Researcher: A lone phenylalanine is the only aromatic residue at this site on the Sphingomonas toxin ParE1/3/4.

The target sequence is: MAVELSAEADRDLAELIASGLERYGLAASDRYVARLPEAFEMIDSFPRIARLRDEIDGATRGFPVGVHIIFYQVDDADDVLILRIRHRREDWLAN

The starting minibinder is: MKKNDDDLRFRLDDLKEYIKMIDELAAKFLKLMRKAAKKGGSMPSTKSRKEAMKQFIKFIDEAAKKFAERKKKEE

The predicted pose of the binder on its target:
Amino acid sequence: MAVELSAEADRDLAELIASGLERYGLAASDRYVARLPEAFEMIDSFPRIARLRDEIDGATRGFPVGVHIIFYQVDDADDVLILRIRHRREDWLAN
Amino acid sequence: MKKNDDDLRFRLDDLKEYIKMIDELAAKFLKLMRKAAKKGGSMPSTKSRKEAMKQFIKFIDEAAKKFAERKKKEE
């Protein structure tokens, strides 16, 4: 039912939306941004839908949405914590 | 998995509403930036645009906390 956003993920989201509006304009950005709630709903419904990524830490999963990846973790109660929302071409392993 | 006090908890419906709020704020922010650039007669520098983005993100951080507090009280 509930999804948690880390402080970092919240800032990633704000940057994503503002950057998309600037680069692609209102209509294209609105269509792209609407995919984010759909992805969060999918992750909440199926927390283990994305594979664990050993290249990070073996505990983080990555769910792709367009040119971004939603990085998240799932606890023993199936609660989801969204850690980051990073652009696919960024070097997110470097931080 | 460890959770921090700064993490924001959302019901899915509330998260959808939150994303709409950010989108609307970002649109207004971009409109103000374009108006300021046009009145100034020159294009904003890359450094100036980076600084404006940081200020926008700070505004969103504040709005997020107020949004989360409002939703918590509604419960």
């Amino acid at each position: 039912m509930a999804v948690e956003l880390s402080a970092e993920a919240d800032r990633d989201l704000a940057e994503l939306i503002a950057s998309g509006l600037e680069r692609y304009g209102l209509a294209a950005s609105d269509r792209y941004v609407a995919r984010l709630p759909e992805a969060f709903e999918m992750i909440d419904s199926f927390p283990r839908i994305a594979r664990l990524r050993d290249e990070i830490d073996g505990a983080t999963r990555g769910f792709p949405v367009g040119v971004h990846i939603i990085f998240y973790q799932v606890d023993d109660a199936d609660d989801v914590l969204i850690l980051r929302i990073r652009h696919r071409r960024e070097d997110w392993l470097a931080n | 998995m460890k959770k921090n006090d700064d993490d924001l908890r959302f019901r899915l419906d509330d998260l959808k509403e939150y994303i709409k709020m950010i989108d609307e704020l970002a649109a207004k922010f971009l409109k103000l930036m374009r108006k300021a650039a046009k009145k100034g007669g020159s294009m904003p520098s890359t450094k100036s645009r980076k600084e404006a983005m940081k200020q926008f993100i700070k505004f969103i951080d504040e709005a997020a906390k107020k949004f989360a507090e409002r939703k918590k009280k509604e419960e």

Modeller: All structures and binding outcomes here are computed, not measured. That phenylalanine, target Phe40, lies under the binder's first helix. A short binder strand pairs with target Val3 and Leu5, and both binder helices lie along the target helix carrying Ala14 and Ala18. Each step is compared with the working design, the best so far.

Researcher: Does Asp23Phe, in the binder's first helix, weaken the interaction?

Modeller: No, it is predicted to tighten. Asp23 touches target Ile17 but sits near the like-charged Asp30. Phenylalanine removes that charge and spreads across target Ile17, Leu21, Leu26, Ser29, Asp30 and Val33, probably burying a largely hydrophobic patch. Phe23 joins the working design.

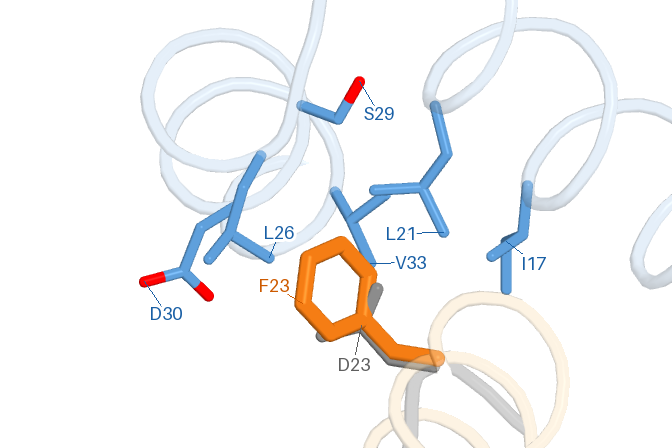
Asp23Phe beside target Ile17, Leu21, Leu26 and Val33, with the old side chain gray, the new one orange and target residues blue. Here and below, any dashes link polar atoms that lie close in one sampled model; the discussion ignores those that don't recur across predictions.

Researcher: Do Arg11Gln, Tyr18Phe and Met53Tyr together improve binding?

Modeller: No, predicted binding is far worse, with no reliable placement of the binder. Beforehand, binder Arg11 only grazes the target, Tyr18 hydrogen-bonds to target Asp10, and Met53 rests on target Ala18. Losing the hydroxyl or crowding that alanine could hurt, but the effects can't be separated.

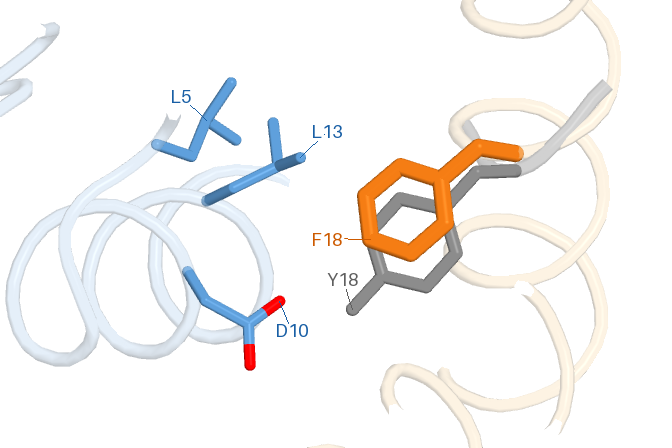
Tyr18Phe near target Leu5, Asp10 and Leu13.

Researcher: What does Lys35Glu, in the first helix, do to binding?

Modeller: Nothing, in the prediction. Neither side chain makes a lasting target contact, which probably explains why reversing the charge matters so little. Lys35 stays.

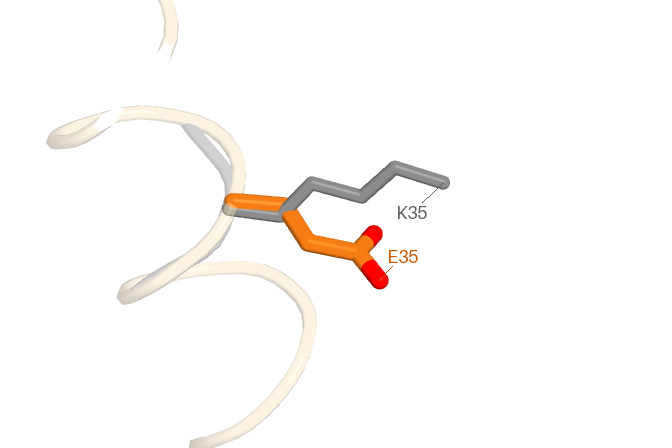
Lys35Glu, with no target residue close enough to draw.

Researcher: What is your verdict on Phe10Asn, Leu15Phe and Leu30Thr: help, hindrance or neither?

Modeller: A large predicted hindrance, leaving no trustworthy binding arrangement. Originally, Phe10 pairs its backbone with target Val3 and leans on Leu5, Leu15 contacts target Leu5 and Phe40, and Leu30 meets target Leu21 and Glu22. Two hydrophobic residues turn polar and another grows, so the blame is unclear.

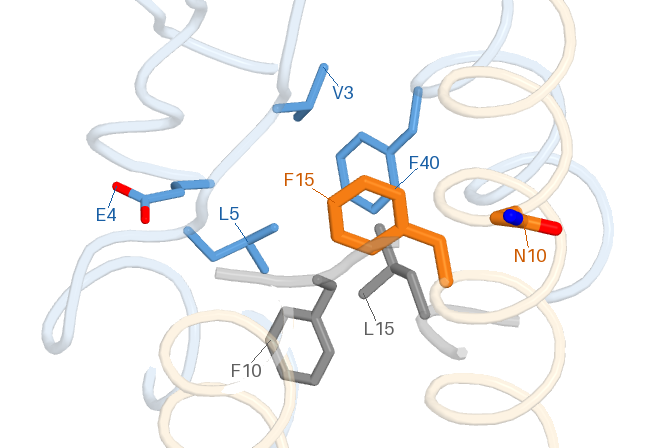
Leu15Phe and Phe10Asn near target Val3, Leu5 and Phe40.

Researcher: Does Leu15Ser alone weaken the interaction?

Modeller: Yes, severely in the prediction, and the binder again has no dependable position. Serine is probably too small and polar to fill the leucine's place against target Leu5 and Phe40.

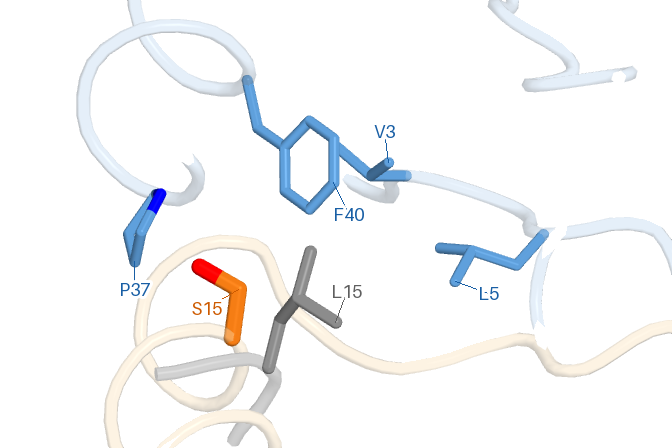
Leu15Ser near target Val3, Leu5, Pro37 and Phe40.

Researcher: Does Leu30Val, in the first helix, improve binding?

Modeller: Yes, the prediction improves. Valine keeps leucine's contacts with target Leu21 and Glu22, while binder Ala26 gains target Ile17 and binder Phe29 gains target Ala18. A side chain that branches close to the backbone may fit this spot better. Val30 is carried forward.

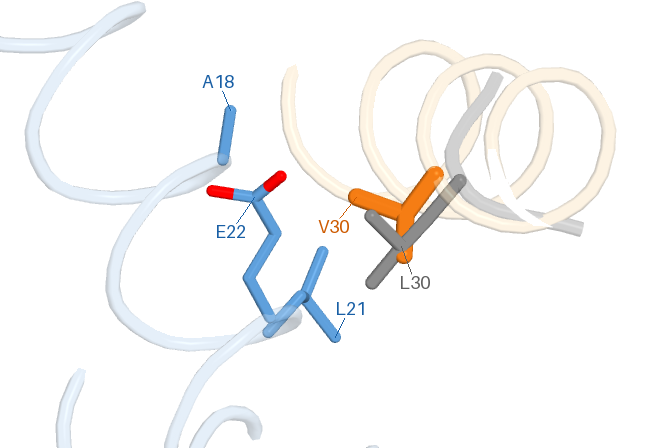
Leu30Val beside target Ala18, Leu21 and Glu22.

Researcher: How would you sum up Phe10His, Arg11Lys and Phe56Tyr?

Modeller: A predicted decline. Lys11 touches target Ala2, and Tyr56 keeps target Ala18 while hydrogen-bonding to the backbone of Ala14. However, His10 loses the phenylalanine's hold on target Val3 and Leu5, and binder Leu8 loses its backbone bond to Leu5. The loosened strand is a plausible cause, though no replacement is isolated.

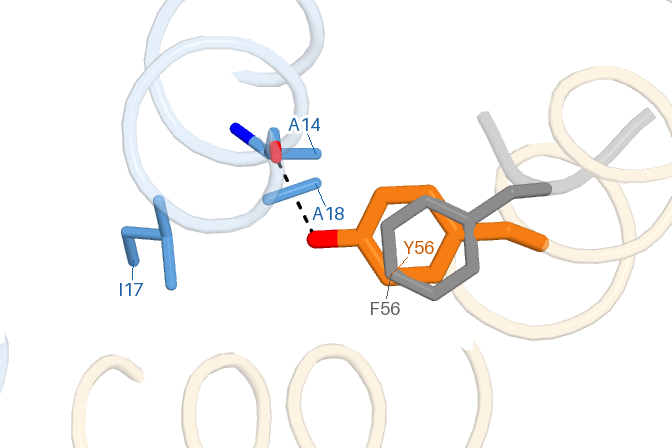
Phe56Tyr beside target Ala14, Ile17 and Ala18.

Researcher: Is Ile60Leu, in the second helix, a help, a hindrance or neither?

Modeller: A hindrance to predicted binding. Both isomers touch target Ala14, but binder Ile22 loses target Leu13 and Ala14, and binder Ala26 loses target Ile17. Despite a new hydrogen bond from binder Asp7, the altered shape seems to disturb neighbouring packing.

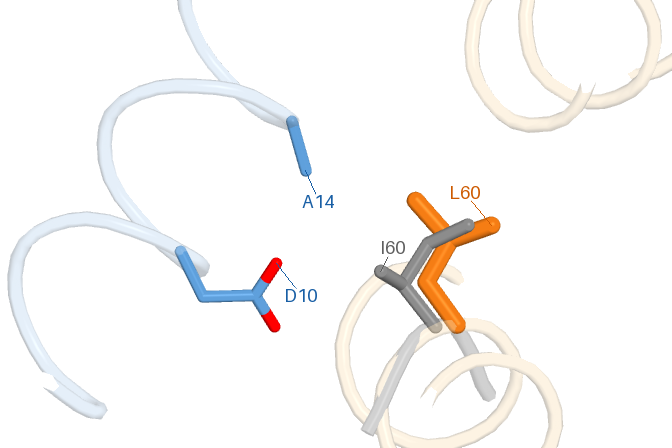
Ile60Leu near target Asp10 and Ala14.

Researcher: Does Leu12Ile, where the first helix begins, weaken the interaction?

Modeller: No, the modelled interaction is essentially unaffected. Isoleucine keeps target Glu41 and Asp44 and gains Val3, while losing Phe40 and a backbone bond to target Met1. These changes may offset each other. Leu12 stays.

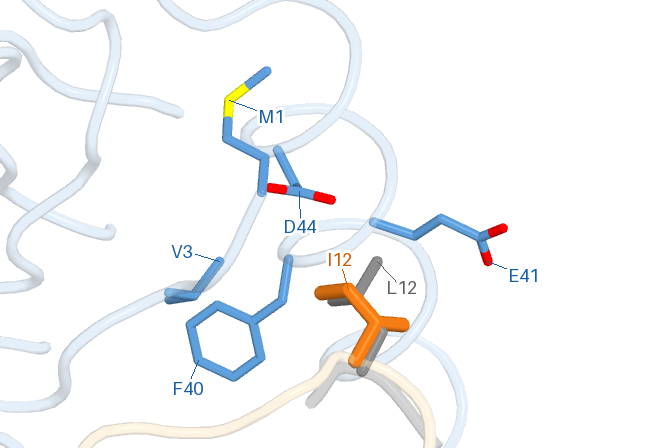
Leu12Ile among target Met1, Val3, Phe40, Glu41 and Asp44.

Researcher: Does Ile60Tyr improve binding?

Modeller: No, it is expected to make binding worse. Tyrosine still touches target Ala14 and adds a hydrogen bond to Asp10, but binder Phe29 loses target Ala18. As with leucine, contact is lost elsewhere, suggesting that isoleucine's shape matters more than an extra bond.

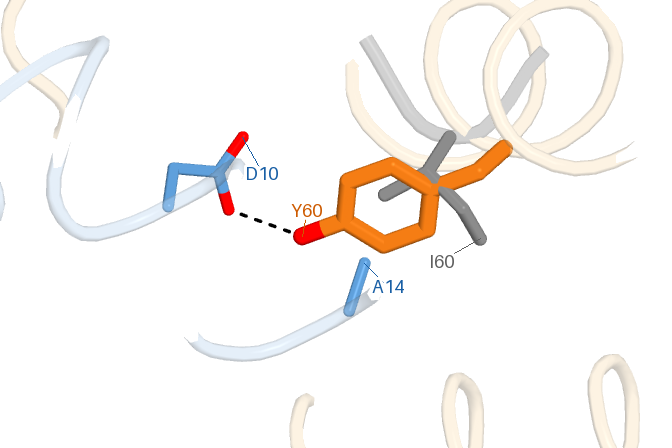
Ile60Tyr near target Asp10 and Ala14.

Researcher: Give me a verdict on Ile22Ala, in the first helix.

Modeller: Decline, as predicted. Isoleucine covers target Leu13, Ala14 and Ile17, whereas alanine only brushes Ile17. Binder Phe29 and Met53 also lose contacts. The shorter side chain probably leaves a hydrophobic gap.

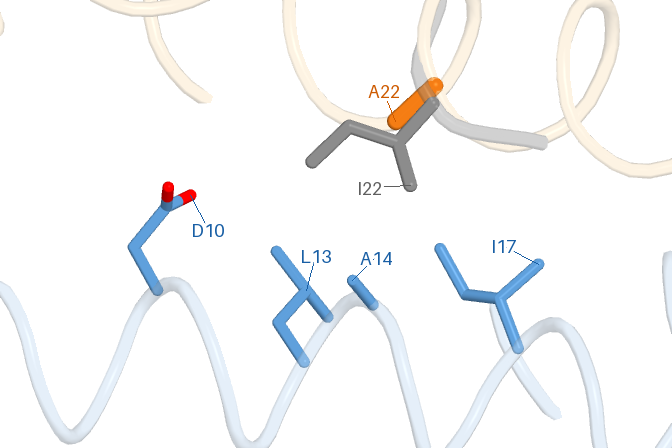
Ile22Ala beside target Leu13, Ala14 and Ile17.

Researcher: And your verdict on Asp7Val, Tyr18Glu and Ala26Ser?

Modeller: A predicted hindrance. Val7 removes a like-charge pairing with target Glu4 and reaches Leu81. But Glu18 swaps the hydrogen bond to target Asp10 for likely repulsion, and Ser26 keeps target Ala18 while losing Ile17. Their separate contributions are unknown.

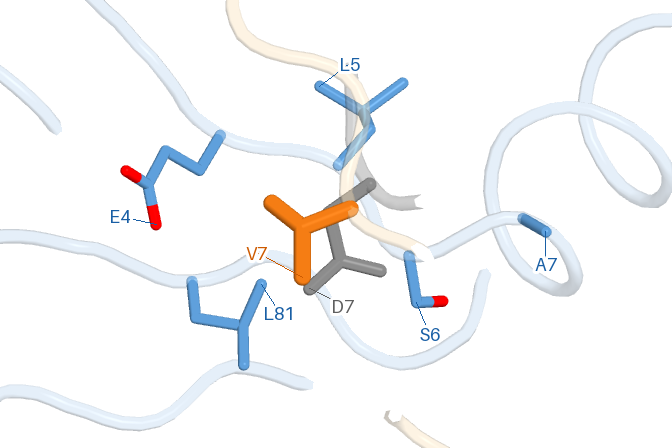
Asp7Val near target Glu4, Ser6 and Leu81.

Researcher: Does Val30Ile weaken the interaction?

Modeller: No, predicted binding is about the same, so Val30 stays. Isoleucine keeps target Glu22 but loses Leu21, and the contacts that binder Ala26 and Phe29 gained with valine disappear. Those seem dispensable, then. The early branching shared by valine and isoleucine may matter more.

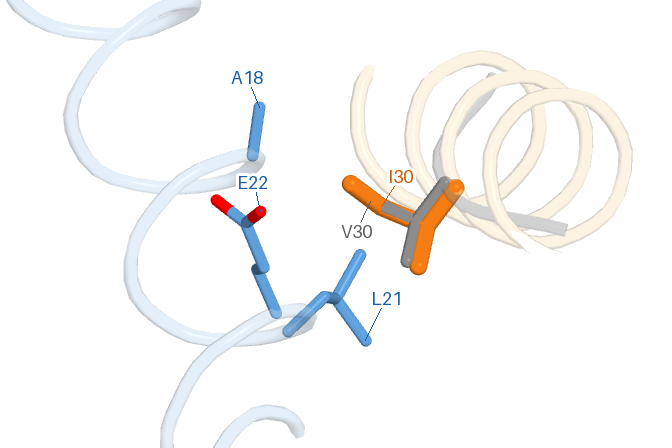
Val30Ile beside target Ala18, Leu21 and Glu22.

Researcher: Do Met1Glu, Phe10Tyr and Leu15Pro improve binding?

Modeller: No, the prediction is much worse, and the binder shifts. Glu1 loses methionine's contact with target Gln73. Tyr10 pairs with target Leu5 instead of Val3, displacing binder Leu8. Pro15 still touches target Phe40, though proline can distort a helix. No single cause can be assigned.

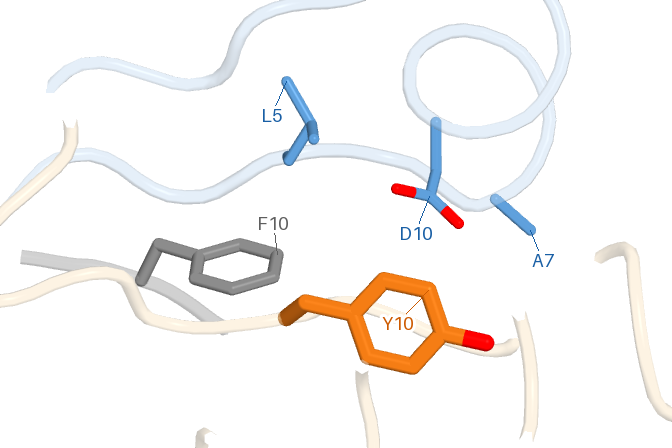
Phe10Tyr near target Leu5, Ala7 and Asp10, with the old binder laid onto the new pose.

Researcher: What follows from Phe23Ile?

Modeller: Decline, in predicted binding. Isoleucine retains target Ile17 and Val33 but loses Leu21, Leu26, Ser29 and Asp30. It is uncharged too, so phenylalanine's advantage probably includes its broad ring as well as relief from repulsion.

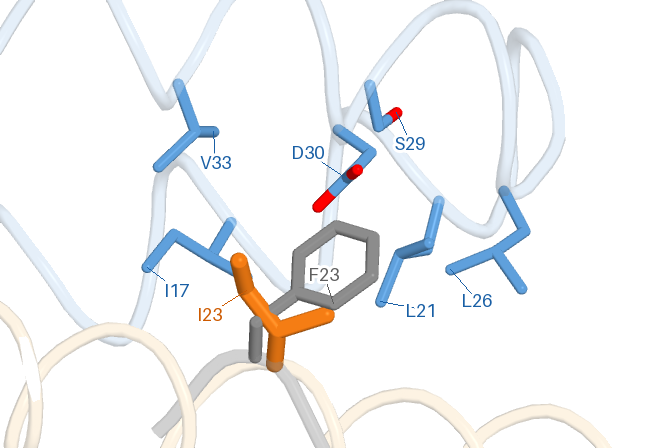
Phe23Ile beside target Ile17, Leu21, Leu26 and Val33.

Researcher: Does Lys3His, in the binder's opening loop, help or hinder?

Modeller: Neither, really, in the prediction. Salt bridges to target Glu4 and Asp75 give way to a hydrogen bond with Glu4. Charge pairs on a loop may be worth little because water competes for them. Lys3 stays.

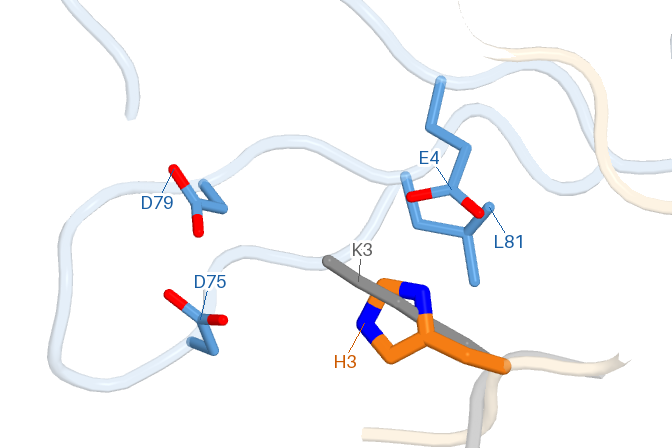
Lys3His near target Glu4 and Asp75.

Researcher: Do Met1Leu, Phe10His and Ile57Val weaken the interaction?

Modeller: Yes, the predicted weakening is large. Leu1 loses target Gln73, His10 loses target Val3 and Leu5, and Val57 keeps target Arg11 and Glu15 but not Ala14. Binder Leu12 also slips off target Phe40. His10 recurs in a weaker design, which is suggestive, but it never appears alone.

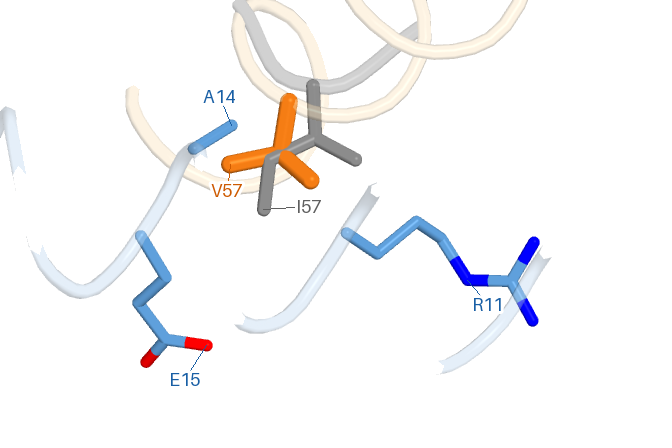
Ile57Val beside target Arg11, Ala14 and Glu15.

Researcher: Do Ile57Gln, Asp61Ser and Glu62Gln, in the second helix, improve binding?

Modeller: Yes, predicted binding improves. Gln57 gives up target Ala14 and Glu15 but hydrogen-bonds to the backbone of target Arg11. Ser61 removes a negative charge near target Asp10, and position 62 has no lasting target contact either way. The new bond and reduced repulsion may both contribute, and all three replacements enter the working design.

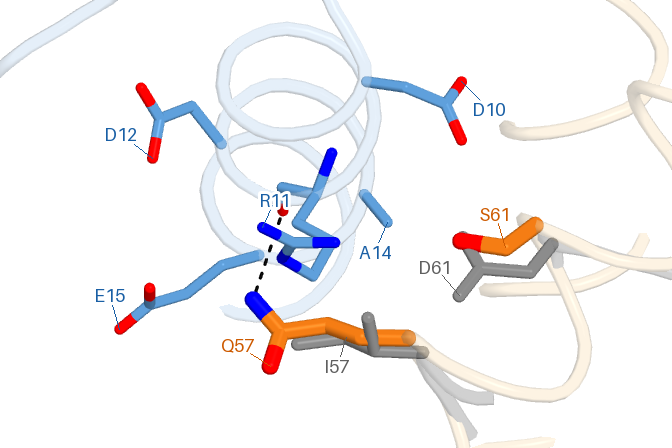
Ile57Gln and Asp61Ser near target Asp10, Arg11, Ala14 and Glu15.

Researcher: How would you sum up Phe10Trp, on the binder's strand?

Modeller: A steep predicted decline. Tryptophan keeps the backbone bond to target Val3 and the contact with Leu5, while binder Lys3 and Arg9 lose contacts with target Glu4 and others appear nearby. The contacts don't explain so large a drop, though the bigger ring may fit poorly.

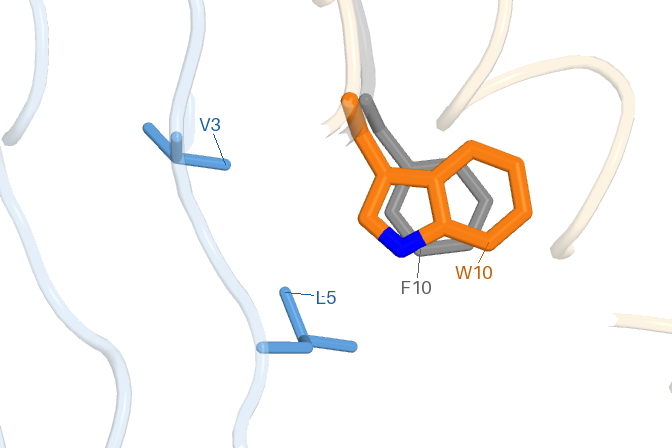
Phe10Trp beside target Val3 and Leu5.

Researcher: Which design is best overall?

Modeller: The one carrying Asp23Phe, Leu30Val, Ile57Gln, Asp61Ser and Glu62Gln. It has a confidently modelled interface and is predicted to bind far better than the start.

Its sequence is: MKKNDDDLRFRLDDLKEYIKMIFELAAKFVKLMRKAAKKGGSMPSTKSRKEAMKQFQKFISQAAKKFAERKKKEE

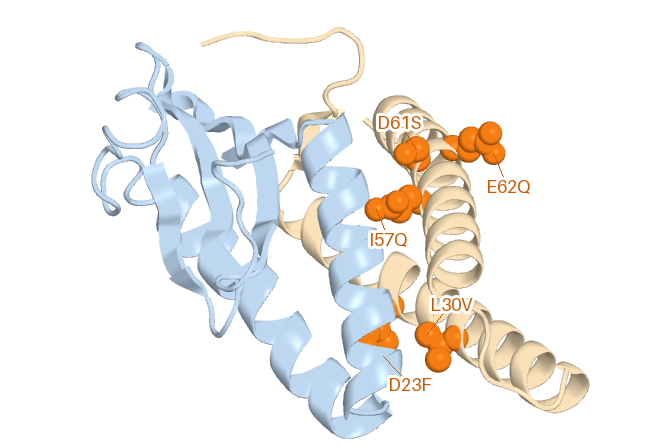
The final complex, with the target pale blue, the binder pale orange and the side chains that differ from the start as orange spheres.

Researcher: What does this target want from a binder?

Modeller: The predictions favor a paired strand flanked by well-fitted hydrophobic side chains. On the binder, that means Leu8 and Phe10 along target Leu5 and Val3, Leu15 against target Phe40, and leucine or isoleucine at 12. Along the target's helices, they favor Ile22, a broad aromatic ring at 23, valine or isoleucine at 30, and Ile60 over target Ala14. Near target Asp10 and Arg11, they favor uncharged polar residues such as Tyr18, Gln57 and Ser61, though that evidence comes from combined replacements.

Binder positions 3 and 35 tolerate the changes tried. Avoid acidic side chains facing target Asp10 or Asp30, smaller ones at 15, 22 or 23, and replacing Phe10 or Ile60, even with similar residues.